# Side-chain changes in a minibinder against a Bradyrhizobium calmodulin-binding protein

A site that mixes aromatic and aliphatic side chains with histidines and charged groups poses a chemical problem: a binder must bury nonpolar surface without leaving polar atoms short of partners. The target here, a calmodulin-binding protein from Bradyrhizobium, presents such a site to a three-helix minibinder of 67 residues. All structures and effects on binding are computed predictions rather than measurements.

Target sequence: MAIAINLRSDHASSGEIERLWDQVAVFEDSPSMRELGYRPHVTFAIYDAPEVDVETAWRVMRAAVQGDAALRIAFNRVRWFSHPHCVLWAEPEMNPTLSRWHASISAAIDPMLCRPHYRPSAWVPHCTLGTRISDDRRQDAMAFARAFVGRFHVVFDVIDCVVFPPVQIVAEQRLPKP

Starting design: MSDADLTPRERAALERLLLEYAHFFLEEYEESDGARDEAIRARFRELRDAIEAISPRAADIIDNWPF

The predicted pose of the binder on its target:
């Protein structure tokens, strides 16, 4: 069991990411991102250690976003992580607010308790498109990512804390409109 | 399940490897010419396997890291 703290999309602006989920699903073993039943999101931290509980993670997330509004984030690239497995993701255009929130979270909870990829030395902000890309479809998935063209926006208006797997939203809060 | 049984020396070695893995990940997470760069994949496997030798749990977290 792990705890994630996330920024989650509003339903109305989720369509482009959800279409990408379906396109990427052709390269994946089940479940696809759509099949997980959890909307498009950007994850700031994952805690696998018992020293970090839901109450602490949620308090820290709320404090990090205090006084901020929902974010409208632009995406114009699909990229991949190569290791240990192929993961496709939508790259957010640089947004200083995302960096500031991540830094605040890292200052409040010892980064050594955070999953390594989410620590300050490694965090790459991303919106996940597919995590179960099979080895025999890896090259086709990377070709799809390279071929993607377009620019779209997603509104992220909720912060949440989830326990997974399976995904269970245990706390959430709507951010005010800008 | 828990890394609570690690000696201080083992814990320090694990954290050095996790730091090295994270640093290499940030530099090389996207292969320069796609899946044809076997040296990068071999280095990731080497680091992952060294981590597993100390903590199978930490290696499993790495294998399933994204959300």

Each round alters the working design, meaning the best so far, and its changes are carried forward only if predicted binding improves. Residues belong to the binder unless assigned to the target.

## Round 1. E30W and F44N

Built from the starting design, the variant with E30W and F44N is predicted to be much the weaker binder. Glu30, in helix 1, originally forms a salt bridge with target Arg79 and lies against target Trp80, while Phe44, in helix 2, covers target His83. The variant cannot be placed reliably on the target. Losing either the charge pair or the aromatic cover could be responsible.

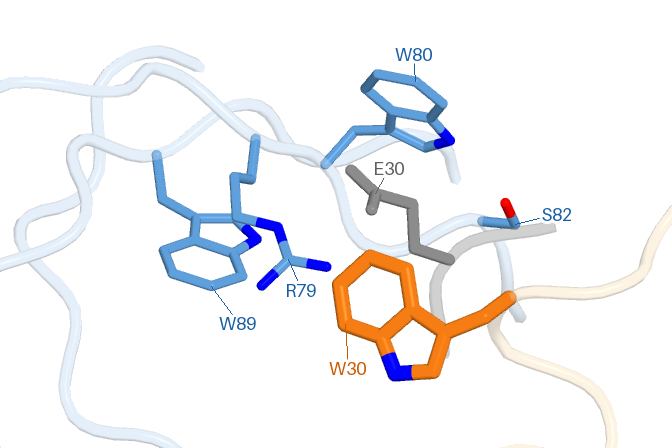
E30W beside target Arg79, Trp80 and Trp89, with the old side chain gray, the new one orange and target residues blue. Only one of the repeated predictions is pictured each time, with dashes for its possible hydrogen bonds; the description keeps to bonds found in a majority of the models.

## Round 2. Y21Q and W65N

Together, Y21Q and W65N are expected to give far looser binding than the working design. Tyr21, in helix 1, rests on target His117. Trp65, in the C-terminal loop, sits among target Phe81, His117, Tyr118 and His126. Afterwards the binder shifts: Gln21 has no stable partner, Asn65 meets target Phe164, and Phe25 leaves target Phe81 and His117. Small amides probably cannot replace broad rings against this aromatic cluster.

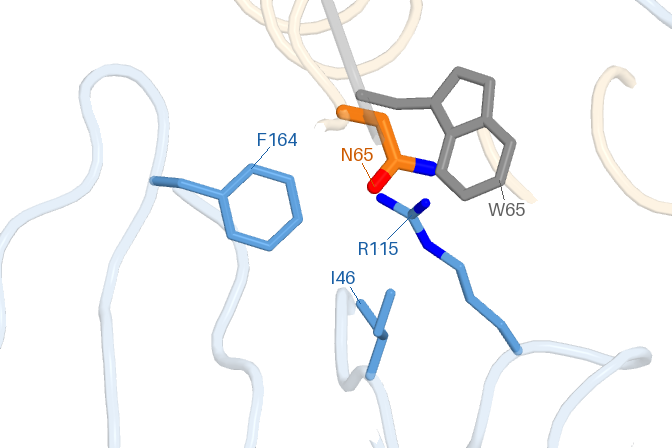
W65N with target Ile46, Arg115 and Phe164, the old binder superimposed on the new pose.

## Round 3. E15R and F67G

According to the structural model, E15R with F67G greatly decreases binding. Glu15, in helix 1, contacts target Met112 and pairs with target Arg119. The terminal Phe67 fills a pocket lined by target Ala4, Tyr38, His41, Val162, Phe164 and Val167. No dependable arrangement emerges for the variant. Arginine would bring like charges together and glycine would empty the pocket, so either change may contribute.

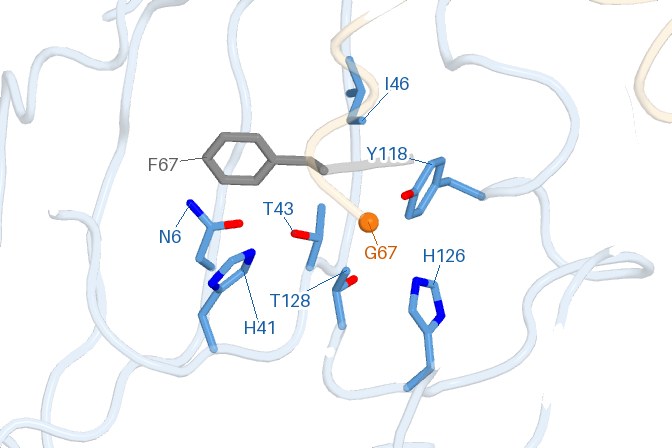
F67G with target Asn6, His41, Thr43 and Thr128.

## Round 4. W65F

After W65F, predicted binding deteriorates sharply. The binder adopts a different pose, in which Phe65 lies against target Tyr38, His41 and Val167, part of the pocket that held Phe67. Tryptophan's contacts with the aromatic cluster disappear, as does its backbone hydrogen bond to target Arg115. Aromatic character alone therefore seems insufficient at this position.

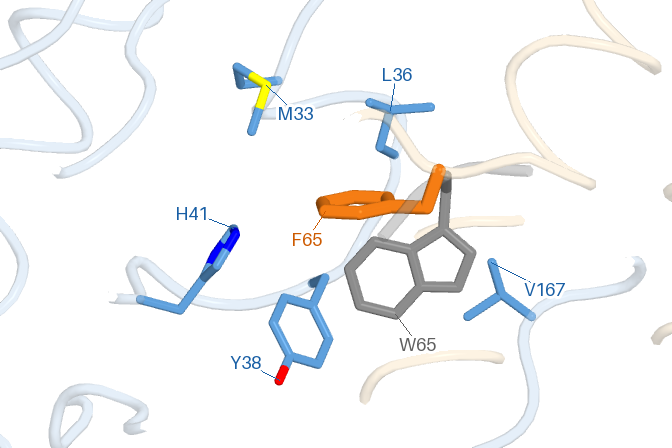
W65F with target Tyr38, His41 and Val167, the old binder superimposed on the new pose.

## Round 5. E15L and E31R

Benchmarked against the working design, the variant with E15L and E31R ranks far lower for predicted binding. Leucine cannot keep the salt bridge from position 15 to target Arg119. Glu31, in helix 1, originally hydrogen-bonds to target Ser82 and His83, and a longer, positive side chain may fit that loop poorly. The variant's placement is uncertain, and the two effects cannot be separated.

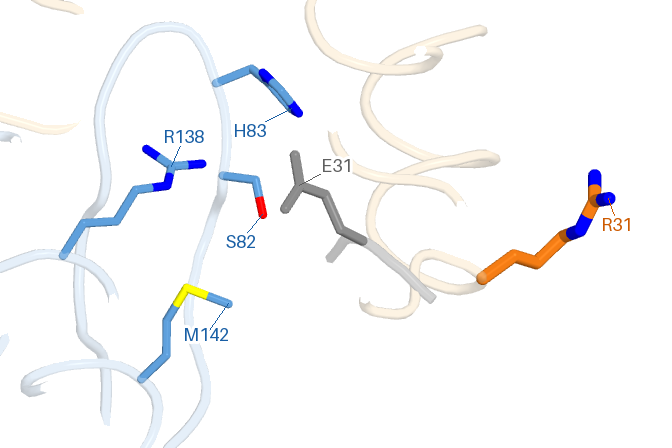
E31R with target Ser82, His83 and Arg138, the variant superimposed on the earlier pose.

## Round 6. D33A

The D33A variant, built from the working design, is computed to be a much weaker binder. Asp33, in the loop after helix 1, has no persistent target partner, yet its replacement leaves the binder without a well-defined pose. The contacts do not explain this, although aspartate may help to shape the loop.

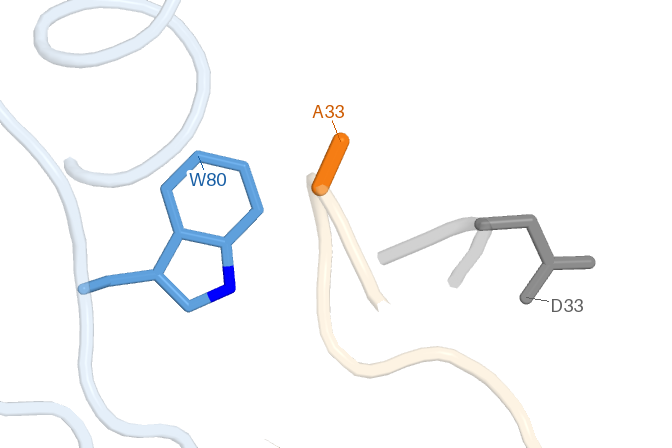
D33A with target Trp80, the variant superimposed on the earlier pose.

## Round 7. A22I

A22I is flagged as probably far looser in modelled binding than the working design. Ala22, in helix 1, only grazes target Pro116, Ser121 and Ala122, and the isoleucine variant has no reliable placement. A bulky, β-branched side chain plausibly prevents the helix from settling close to this surface.

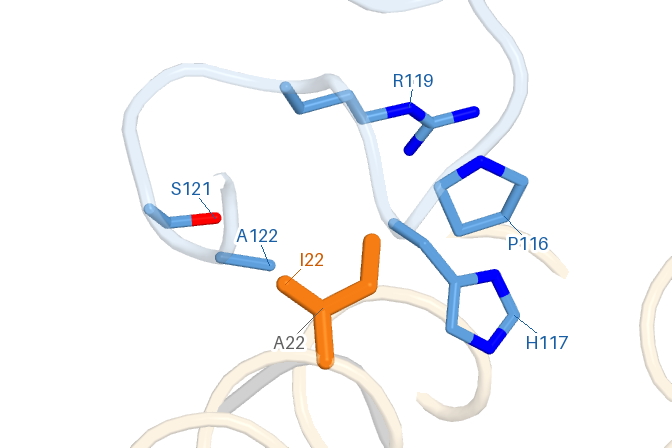
A22I with target Pro116, Ser121 and Ala122, the variant superimposed on the earlier pose.

## Round 8. L19N and H23R

In the structural model, L19N with H23R increases binding. Both positions lie in helix 1, at the rim of the interface. Leu19 brushes target Ser121, whereas Asn19 lightly meets target Met112 and Arg119. His23 has no lasting partner, whereas Arg23 just reaches target Ser121, against which Leu26 now also rests.

Polar side chains may suit this partly exposed edge, but such light contacts explain little, and neither change can be credited alone. Both enter the working design.

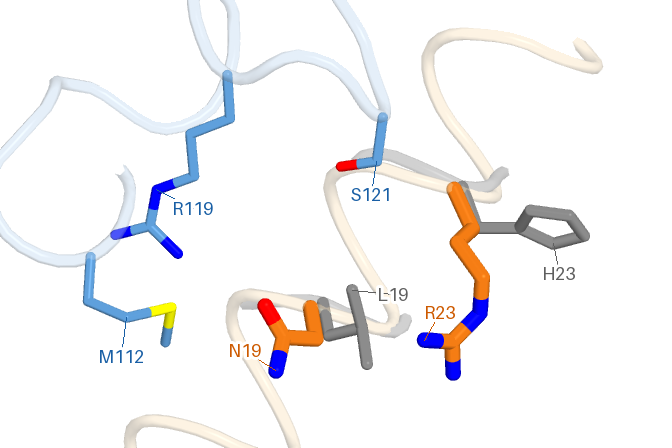
L19N and H23R with target Met112, Arg119 and Ser121.

## Round 9. L26A

Predicted binding improves after L26A. Leu26, in helix 1, lies against target Ser121 and Ala122, and alanine retains only the latter contact. Elsewhere, Asp37 in helix 2 comes to rest on target Met142. Position 26 is one helical turn from Ala22, and together with round 7 the result suggests that this face seats best with small side chains. L26A joins L19N and H23R in the working design.

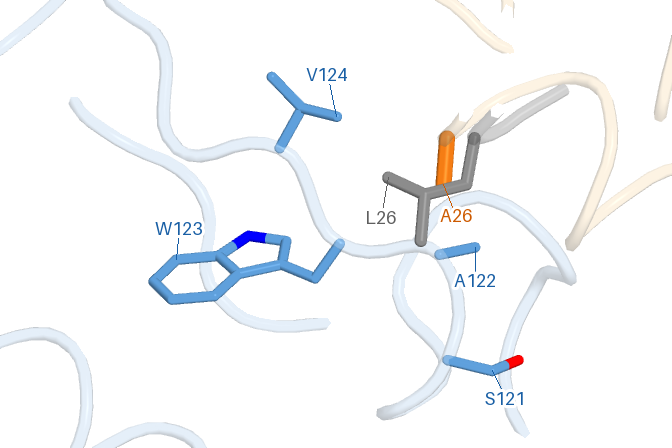
L26A with target Ser121, Ala122, Trp123 and Val124.

## Round 10. D33A and R57F

Against the updated working design, the variant with D33A and R57F ranks lower for predicted binding. Arg57, in helix 3, donates a hydrogen bond to the backbone of target Asp48. The phenylalanine ring has no donor and merely skims that residue. Ala33 also loses the faint contacts that Asp33 now makes with target Trp80 and Arg146. The lost hydrogen bond may matter, but D33A was already unfavorable alone in the starting design.

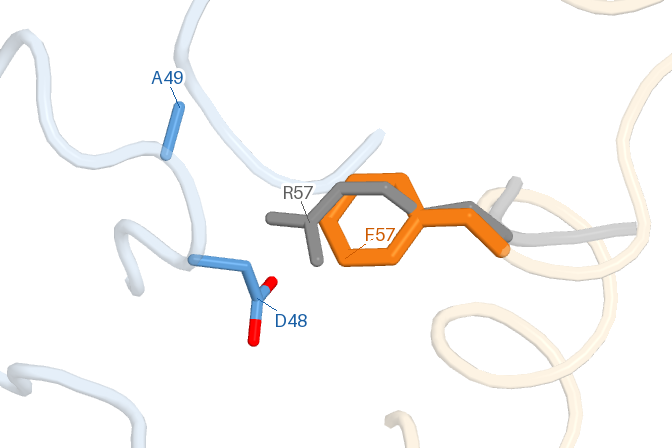
R57F with target Asp48 and Ala49.

## Round 11. L18E and D33A

Built from the working design, the variant with L18E and D33A is predicted to be the weaker binder. Leu18, in helix 1, lightly touches target Pro116 and Arg119. Glu18 rests on the proline and forms a salt bridge with the arginine, but Glu15 loses its own bridge to that residue, so one charge pair apparently just replaces another. Asp37 also leaves target Met142, and Ala33 keeps only a glancing contact with target Arg146. D33A again complicates attribution.

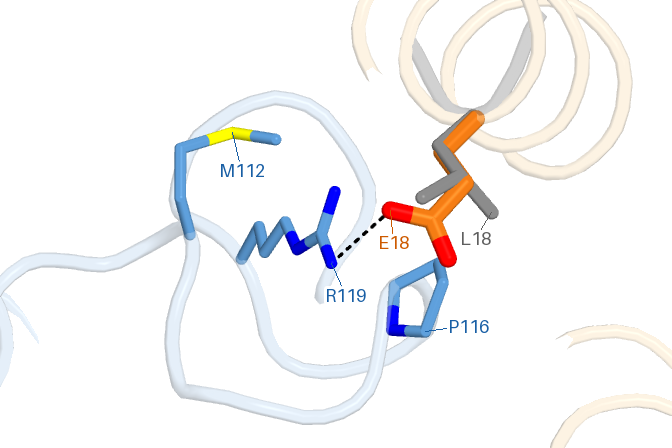
L18E with target Met112, Pro116 and Arg119.

## Round 12. E15N and E20A

E15N with E20A is expected to bind more loosely than the working design. Asn15 stays against target Met112 but cannot form the salt bridge to target Arg119. Position 20, also in helix 1, has no consistent target contact before or after. Asn19 gains a hydrogen bond to target Arg119 and Leu18 settles on target Pro116, seemingly without compensating. The lost charge pair is the likelier cause, though E20A is not excluded.

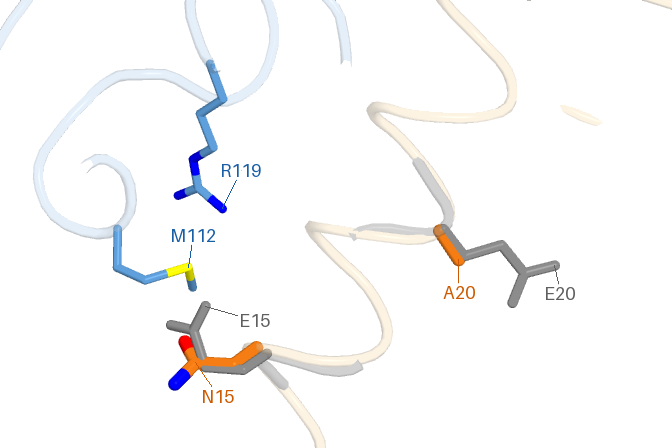
E15N and E20A with target Met112 and Arg119.

## Round 13. L18R and G34V

The model indicates that L18R with G34V greatly decreases binding. Arg18 meets target Pro116 more fully than leucine does, but places a positive charge near target Arg119. In the loop, Val34 loses glycine's slight contacts with target Trp80, Met142 and Arg146.

Although Glu30 regains its salt bridge to target Arg79, Arg48 and Trp65 lose their interactions with target His83, and Pro66 leaves target Thr131. Charge repulsion and a loop distorted by valine are both plausible causes.

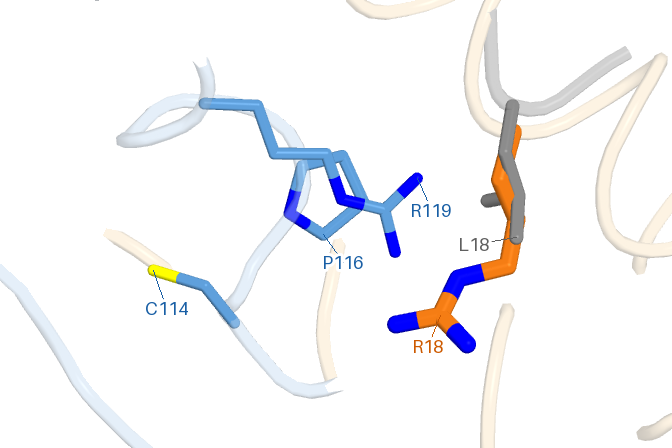
L18R with target Cys114, Pro116 and Arg119.

## Round 14. Y21Q and F67Y

With Y21Q and F67Y, computed binding deteriorates markedly. In the working design, Tyr21 hydrogen-bonds to target His83 and lies on target His117, whereas Gln21 offers only a hydrogen bond to the latter. Tyr67 leaves the pocket for target Phe81 and Val87, the pose shifts, and helix 3 loses its hydrogen bonds to target Asp48 and Arg115. The largely nonpolar pocket may not accept a hydroxyl, but removing the ring at position 21 could also contribute.

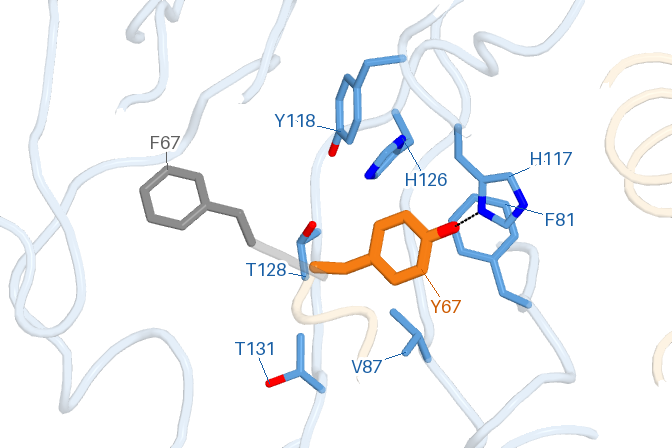
F67Y with target Phe81, Val87, His126 and Thr128.

## Round 15. W65F

Benchmarked against the current working design, W65F ranks lower for predicted binding. Phe65 keeps the contacts with target Phe81 and His117 and the backbone hydrogen bond to target Arg115. It no longer reaches target Tyr118 or His126 and, lacking the indole NH, makes no hydrogen bond to the backbone of target His83. The penalty is milder than in round 4, but both results suggest that the cluster prefers the larger ring system.

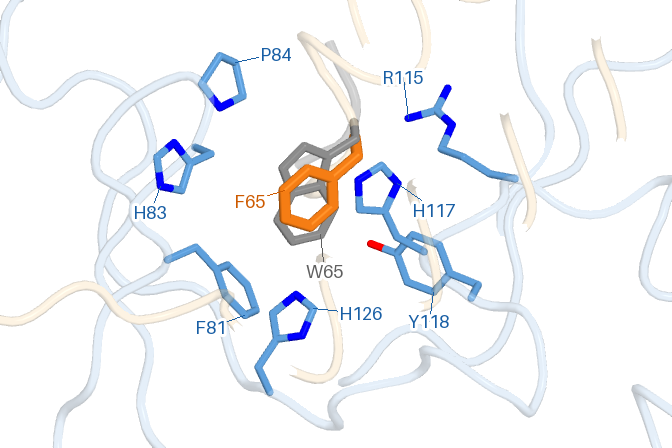
W65F with target Phe81, His83, His117, Tyr118 and His126.

## What the target asks of a binder

The best design overall is that of round 9, which carries L19N, H23R and L26A. It is predicted to bind far better than the starting design, and its interface is modelled with confidence.

Final design: MSDADLTPRERAALERLLNEYARFFAEEYEESDGARDEAIRARFRELRDAIEAISPRAADIIDNWPF

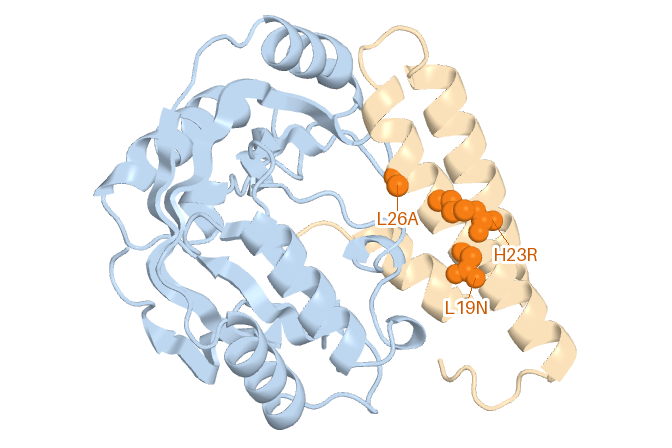
The final complex, with the target pale blue, the binder pale orange and side chains that differ from the start as orange spheres.

The predictions favor an interface carried by aromatic side chains: Trp65 in the cluster around target His117 and Tyr118, Phe67 in the pocket by target Phe164, and Tyr21, Phe25 and Tyr29 across the surface from target His117 to Trp89. Of these, only Trp65 is tested alone, and the roles of Phe25 and Tyr29 rest on modelled contacts. Around this core, the favored design keeps an acid at position 15 opposite target Arg119 and a hydrogen-bond donor at position 57 for the backbone of target Asp48.

Along helix 1, the predictions prefer alanine at positions 22 and 26, with the polar pair Asn19 and Arg23 at the rim. They argue against bulk facing target Ala122, a smaller ring at position 65, and alanine in place of Asp33. Less certainly, because these changes came paired with others, they also disfavor either charge at position 18, valine in place of Gly34, and glycine or tyrosine at position 67.